Student: What surface of the target does this minibinder cover?

Tutor: The target is a Clostridium response regulator, possibly just one domain of it. The binder lays its first strand along the strand that ends the target chain, and its second helix across a largely hydrophobic patch beside it. The structures and outcomes here are all model predictions, untested by experiment.

Student: The target sequence is MKENILMIEDEENIRDILNYSLKNEGYSIKEASTGEEGIEIIENINMDLIILDLMLPGISGYDVCREINPNYKIPIIMLTAKMIL

The starting binder is EKYIEYNILLSNYFKTEKQAKLLAKELLDNFDPDSVEIVKDKDGNYTIILTILIPVPPKKDEDEDEDEEEEEEIAEVLYFIVMLFLKLKKKN

The predicted pose of the binder on its target:
């Protein structure tokens, strides 16, 4: 079993594309659609990489980082988006 | 003309500027991002900030598929970054 990757992203299309592609490469993928769900997974399973959307419903991705960083040294890829006019 | 600005931050791994520069170079070589920046945090770690502007065509009343194409584009970028990141992690 290769590295464990956690995806904390509420957008279904992004999750589906990444899940499909990364599983084809042999990685183990865990999915969370909320920050709370993601933190629970991190507390129970050792993750090698976290993909984190900062624009989550409920607690924000920033709140998730605040919980993770003091206790874990897991690399985080963070995504944020805003409309530019 | 409207754009969505995606910011992708790669953090909690790079202890050296050299490691961050290697990944930043790979991103520049494989994508045409708006910018790639390397920032040192207060703990001495390096973060890469990737900015990508994806244009959003004006919506017409009948077609919603444009949102899916945009999401597919950013997901492909994320996939590539994950693969590069994992490859570099193994070298360390």

Each step mutates the parent, the best binder so far. What happens with valine in place of Leu10 and alanine in place of Lys89?

Tutor: The pair is predicted to be harmless, and the parent stays. Valine still rests on the target's Ile77. Alanine gives up a salt bridge to the target's Asp48, which suggests that bridge is dispensable.

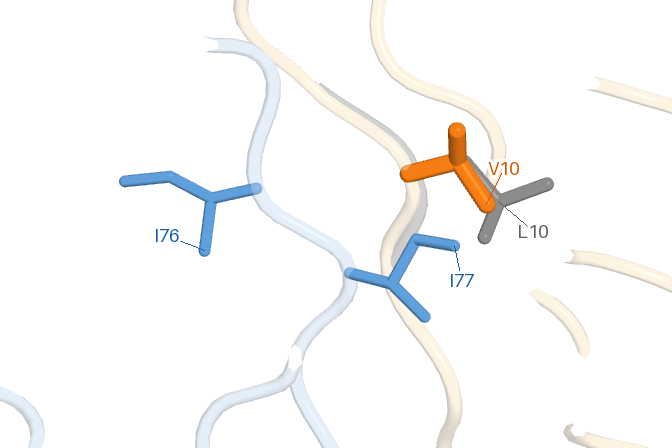
Valine in place of Leu10 near the target's Ile76 and Ile77, with the old side chain gray, the new one orange and target residues blue. Only one of the repeated predictions is pictured each time, with dashes for its possible hydrogen bonds; the discussion ignores those that don't recur across predictions.

Student: What about serine in place of Glu1, arginine in place of Leu9 and arginine in place of Lys90?

Tutor: The modelled interaction gets stronger, making this the new parent. Ser1 only grazes the target, and Arg9 keeps leucine's backbone hydrogen bond and packing with the target's Met78. Arg90 gains a hydrogen bond to the target's Tyr27, despite nearing its positive Lys2. That bond may contribute, but no mutation is isolated.

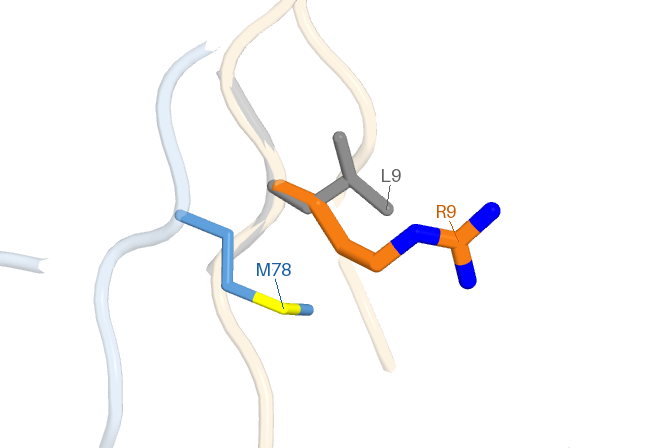
Arginine in place of Leu9, beside the target's Met78.

Student: And isoleucine in place of Leu28, with phenylalanine in place of Tyr79?

Tutor: Predicted binding holds level, so neither is kept. Position 28 has no steady target contact. Phenylalanine lies against the target's Ser21, Leu22 and Glu25 as tyrosine does, but cannot hydrogen-bond to Glu25. The hydroxyl seems optional here.

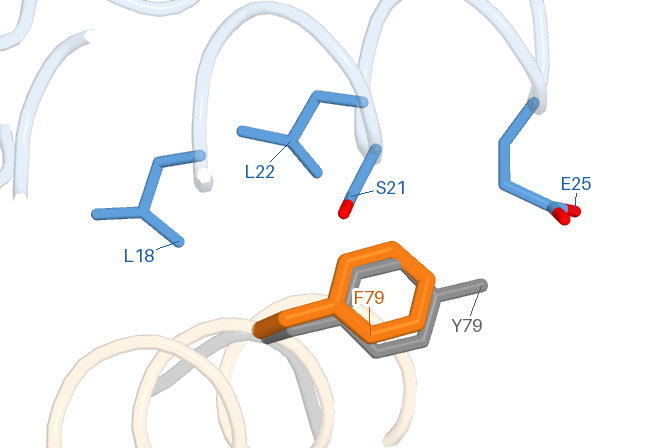
Phenylalanine in place of Tyr79, with the target's Leu18, Ser21, Leu22 and Glu25.

Student: Suppose we put glycine in place of Ser1, valine in place of Ile74 and methionine in place of Leu78.

Tutor: That is expected to hurt, and the set is dropped. On the binder's helix, the shorter Val74 loses the target's Ile14, while Met78 touches the target's Leu79 as well as Leu18. Gly1 remains peripheral. A poorer hydrophobic fit is a plausible cause.

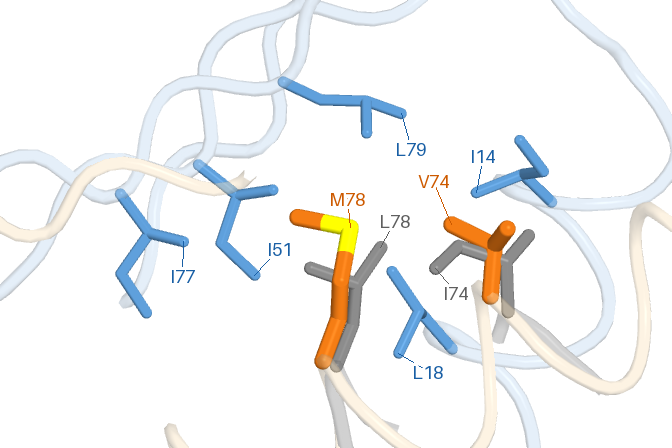
Methionine in place of Leu78 and valine in place of Ile74, near the target's Ile14, Leu18 and Leu79.

Student: How about lysine in place of Arg9 and alanine in place of Leu10?

Tutor: They are predicted to weaken binding and are discarded. Lysine keeps arginine's contacts, but alanine hardly reaches the target's Ile77, and the binder's Asn12 loses a hydrogen bond to the target backbone. Position 10 may need more bulk than a methyl group.

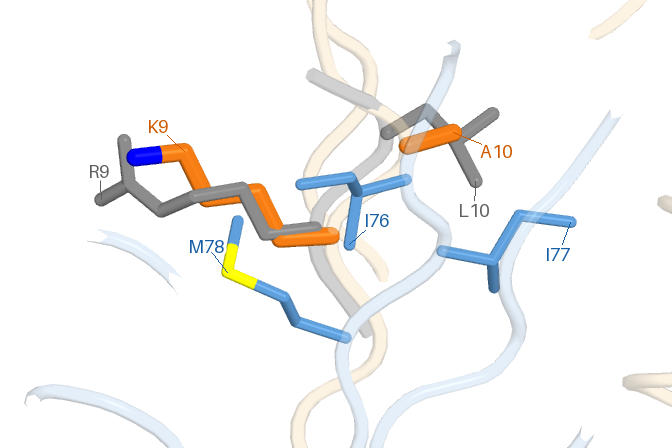
Lysine in place of Arg9 and alanine in place of Leu10, with the target's Ile76, Ile77 and Met78.

Student: What of phenylalanine in place of Leu10 and tyrosine in place of Asn12?

Tutor: These are predicted to be harmless, leaving the parent as it is. Phenylalanine covers the target's Ile77, as leucine and valine do. In the loop, Tyr12 still hydrogen-bonds to the target's Asn69 and now leans on it, perhaps offsetting a lost bond to the backbone of the target's Ile74.

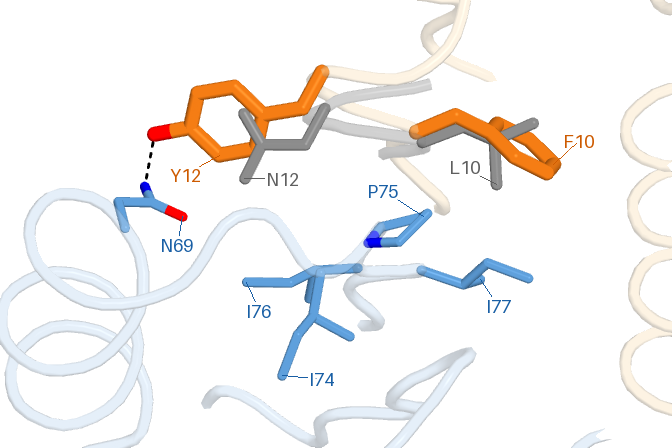
Tyrosine in place of Asn12 and phenylalanine in place of Leu10, near the target's Asn69, Ile74 and Ile77.

Student: Take leucine in place of Ile8, serine in place of Glu68 and tyrosine in place of Phe85.

Tutor: The modelled interaction is about the same, so none carries forward. Leu8 retains the target's Leu79, position 68 still only brushes its Asn13, and Tyr85 keeps a ring against its Leu49 and Pro75.

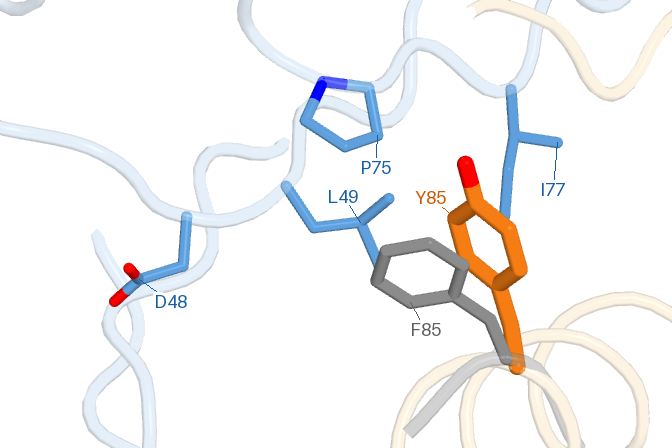
Tyrosine in place of Phe85, with the target's Asp48, Leu49, Pro75 and Ile77.

Student: And valine in place of Ile4, with arginine in place of Glu5?

Tutor: This is expected to help and becomes the parent. Valine, well suited to strands, touches the target's Ala81 in addition to Met83. Arg5 keeps the backbone bond to the target's Lys82 and the packing on its Ile84. It also puts positive charge near Lys82, so that charge pairing does not explain the gain.

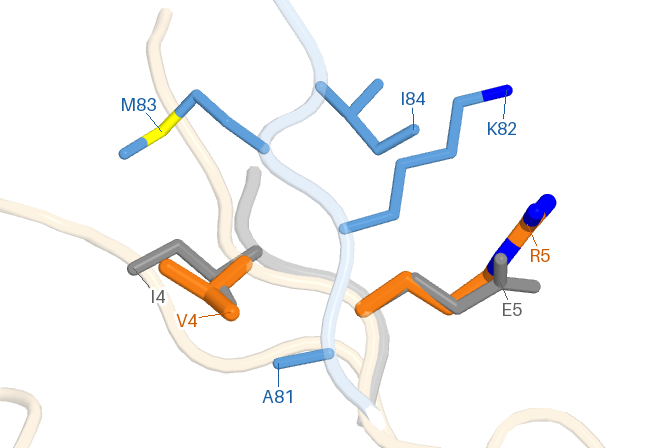
Arginine in place of Glu5 and valine in place of Ile4, along the target's Ala81 through Ile84.

Student: What follows from methionine in place of Ile8 and histidine in place of Arg9?

Tutor: The modelled interaction gets weaker, and both are set aside. They keep their respective target partners, Leu79 and Met78, although the binder's Val4 slips off the target's Ala81. The contacts offer little explanation.

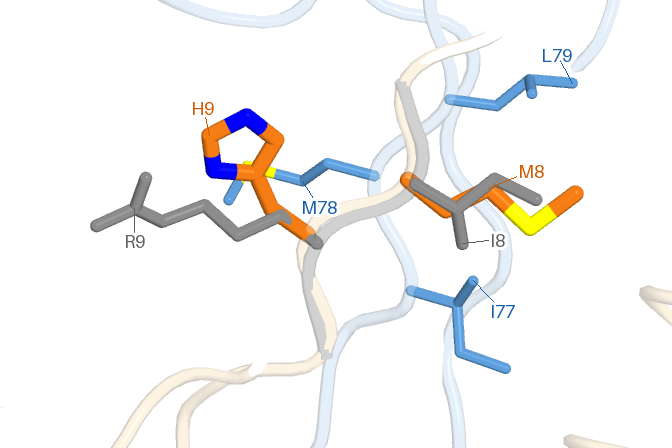
Histidine in place of Arg9 and methionine in place of Ile8, with the target's Ile77, Met78 and Leu79.

Student: And glutamate in place of Asn7, with tyrosine in place of Arg9?

Tutor: They are expected neither to help nor to hurt, and the parent stands. Both preserve their packing and backbone bonds, Glu7 with the target's Thr80 and Tyr9 with its Met78. Strand pairing uses main-chain atoms, which may explain why such different side chains can serve.

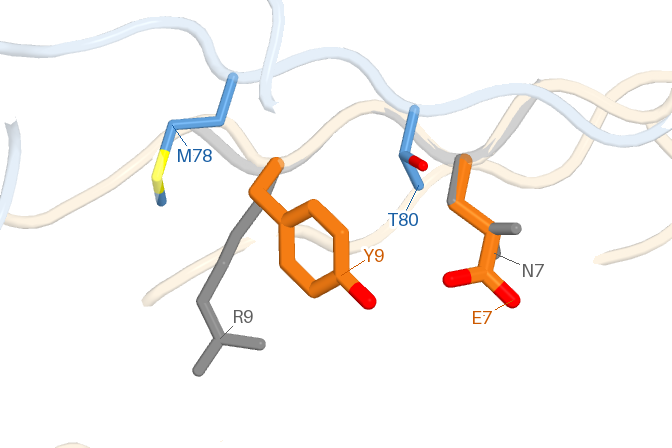
Tyrosine in place of Arg9 and glutamate in place of Asn7, beside the target's Met78 and Thr80.

Student: Consider tyrosine in place of Glu71, tyrosine in place of Leu78 and arginine in place of Lys89.

Tutor: That is predicted to be very harmful and is rejected. Tyr71 hydrogen-bonds to the target's Glu11 instead of Asn13, and Arg89 lacks the salt bridge to its Asp48. Tyr78 spreads from the target's Leu18 onto Ile14, Leu79 and Ala81, while the binder's Ile74 and Val82 lose packing. The large ring may crowd its neighbours.

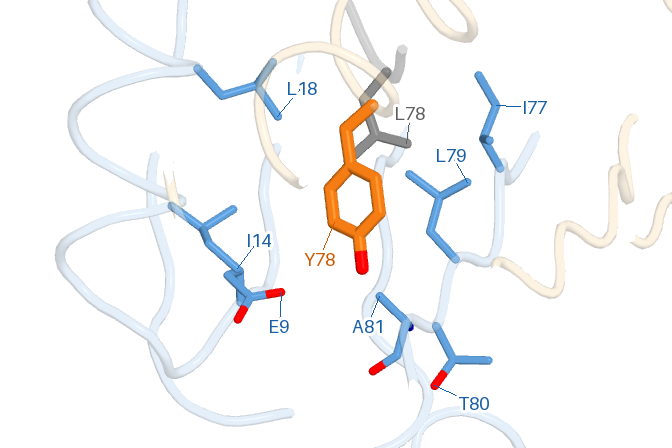
Tyrosine in place of Leu78, among the target's Ile14, Leu18, Leu79 and Ala81.

Student: What about valine in place of Tyr79 and isoleucine in place of Val82?

Tutor: The change is predicted to be harmless but is not adopted. Val79 touches the target's Leu18 and Ser21, giving up Leu22 and Glu25, while Ile82 keeps the target's Leu22, Leu49 and Ile51. Even the ring at 79 seems replaceable, at least in this pairing.

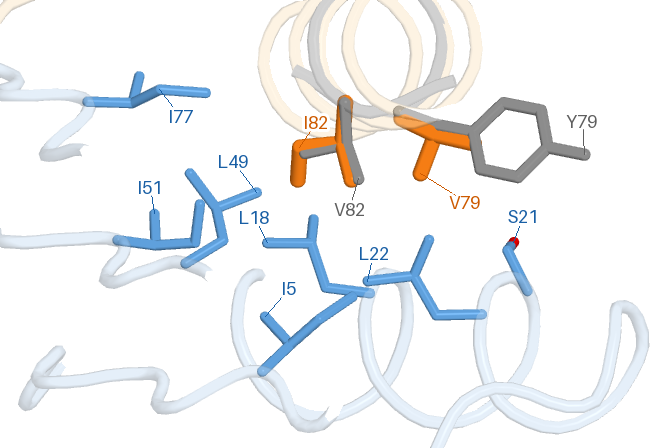
Isoleucine in place of Val82 and valine in place of Tyr79, near the target's Leu18, Ser21, Leu22, Leu49 and Ile51.

Student: Now valine in place of Ile8, glutamate in place of Leu78 and histidine in place of Lys89?

Tutor: The modelled interaction gets much weaker, so the parent remains. Val8 still meets the target's Leu79, and His89 loses its hold on the target's Asp48, a loss tolerated earlier. Glu78 is the likelier problem, putting a negative charge against the target's hydrophobic Leu18 and Leu79 and near its acidic Glu9.

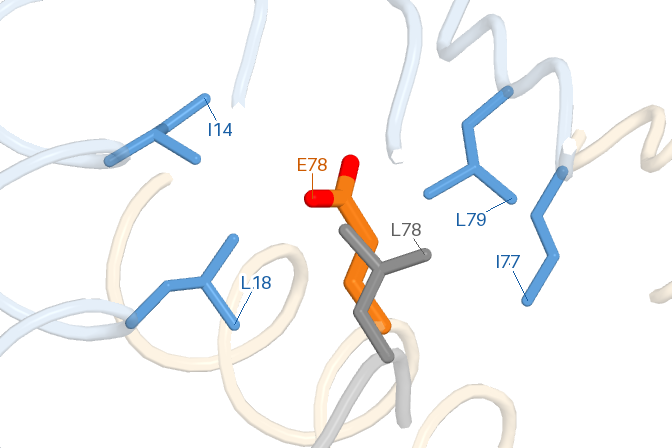
Glutamate in place of Leu78, with the target's Ile14, Leu18, Ile77 and Leu79.

Student: How do leucine in place of Tyr6 and alanine in place of Ser11 fare?

Tutor: They are predicted to strengthen binding, giving a new parent. Leu6 keeps the target's Leu79 and Ala81, and Ala11 keeps the backbone bond to its Ile76. Elsewhere, the binder's Asn7 gains a hydrogen bond to the target's Thr80 and Glu70 reaches the target's Met83, though the binder's Ile74 and Val82 lose some packing. The interface may settle better around smaller side chains.

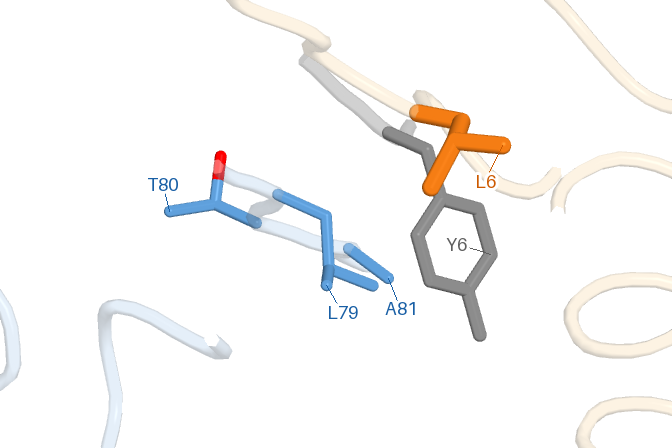
Leucine in place of Tyr6, beside the target's Leu79, Thr80 and Ala81.

Student: And isoleucine in place of Glu68, with aspartate in place of Glu71?

Tutor: Predicted binding is about unchanged, and neither is retained. Ile68 scarcely touches the target. Asp71 reproduces glutamate's contacts, including the hydrogen bond to the target's Asn13 and the like charge near its Glu11.

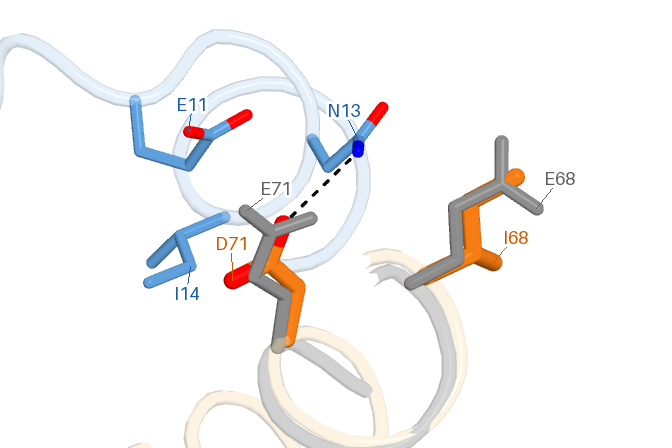
Aspartate in place of Glu71 and isoleucine in place of Glu68, near the target's Glu11, Asn13 and Ile14.

Student: What happens with glutamate in place of Lys2 and alanine in place of Val4?

Tutor: This is expected to hurt badly and is abandoned. Lys2 lies on the target's Met83 and Leu85, and Val4 on its Ala81 and Met83, whereas both replacements barely make contact. Losing that cover probably loosens this end of the paired strands.

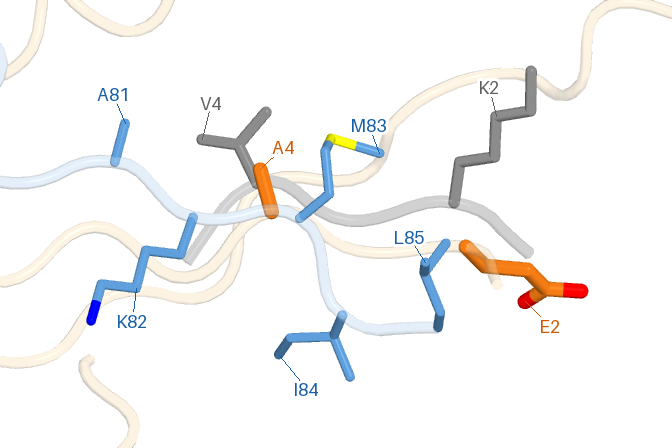
Alanine in place of Val4 and glutamate in place of Lys2, along the target's Ala81 through Leu85.

Student: Suppose we combine valine in place of Ile8, phenylalanine in place of Tyr79 and tyrosine in place of Phe85.

Tutor: The combination is predicted to be harmful, so we keep the parent. Position 8 only skims the target either way, Phe79 loses the bond to the target's Glu25, and Tyr85 loses its Ile77. Both ring swaps are tolerated in earlier steps, so the cost may come from valine, the combination or the changed parent.

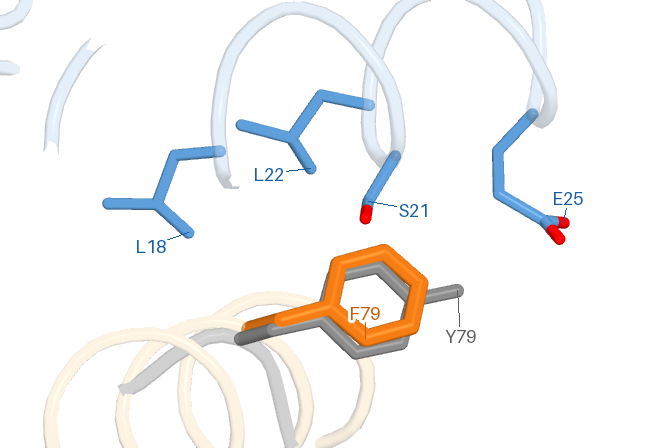
Phenylalanine in place of Tyr79, facing the target's Leu18, Ser21, Leu22 and Glu25.

Student: What about aspartate in place of Asn7, glycine in place of Tyr13 and aspartate in place of Glu71?

Tutor: The modelled interaction gets weaker, and these are left behind. Asp7 loses the side-chain bond to the target's Thr80, and glycine all but uncovers its Pro75. Asp71 again keeps its contacts, so the other mutations are likelier causes.

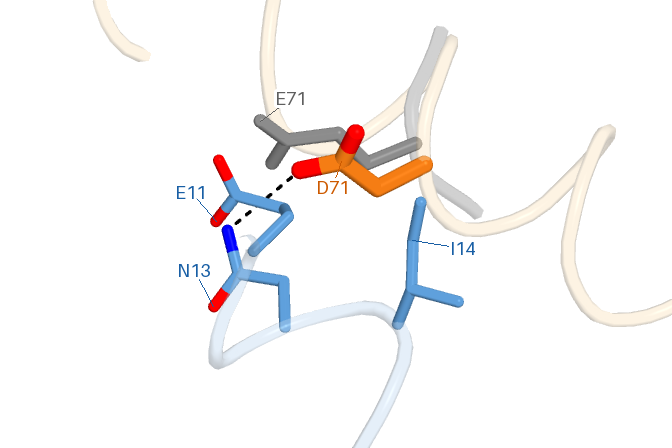
Aspartate in place of Glu71, with the target's Glu11, Asn13 and Ile14.

Student: And valine in place of Ile8, arginine in place of Tyr79 and phenylalanine in place of Leu86?

Tutor: They are predicted to weaken binding sharply and are not kept. Arg79 forms a salt bridge with the target's Glu25, and Phe86 extends beyond the target's Tyr27 and Leu49 to Glu3, Ile5 and Asp48. Val8 remains marginal. Charge beside the target's Leu22 or extra bulk at 86 may outweigh the new contacts, but the causes cannot be separated.

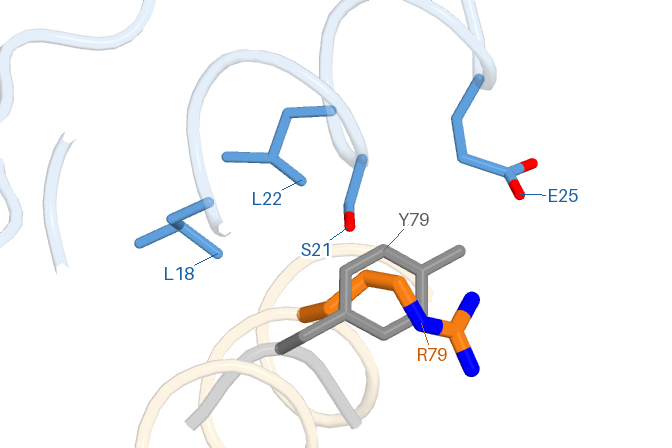
Arginine in place of Tyr79, near the target's Leu18, Ser21, Leu22 and Glu25.

Student: Which design is best overall?

Tutor: The parent from step 14, predicted to bind far better than the start, with a confidently modelled interface. It carries Ser1, Val4, Arg5, Leu6, Arg9, Ala11 and Arg90.

Its sequence is SKYVRLNIRLANYFKTEKQAKLLAKELLDNFDPDSVEIVKDKDGNYTIILTILIPVPPKKDEDEDEDEEEEEEIAEVLYFIVMLFLKLKRKN

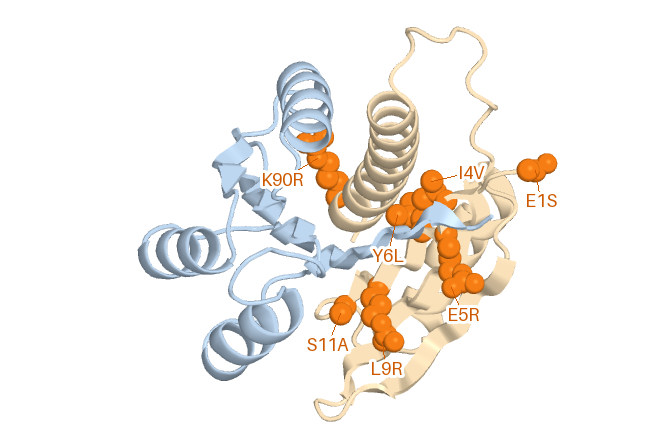
The final complex, with the target pale blue, the binder pale orange and side chains that differ from the start as orange spheres.

Student: So what does this target want from a binder?

Tutor: The predictions favor a strand whose backbone pairs with the target's Ile76 through Ile84. Along it, they favor Lys2 and Val4 covering the target's Met83, leucine at 6, and a hydrophobic residue larger than alanine at 10. Asn7 and Tyr13 seem worth keeping for the target's Thr80 and Pro75.

On the binder's helix, they favor Ile74, Leu78 and valine or isoleucine at 82 against the hydrophobic patch, followed by Phe85 and Leu86. Position 79 accepts uncharged, hydrophobic side chains, 71 accepts either acid, and Arg90 can hydrogen-bond to the target's Tyr27.

Since mutations come in groups, the cautions are inferences: avoid charge or a large ring at 78, alanine at 4 or 10, and arginine at 79 combined with phenylalanine at 86. The predictions appear to favor a close hydrophobic fit over simply adding contacts or salt bridges.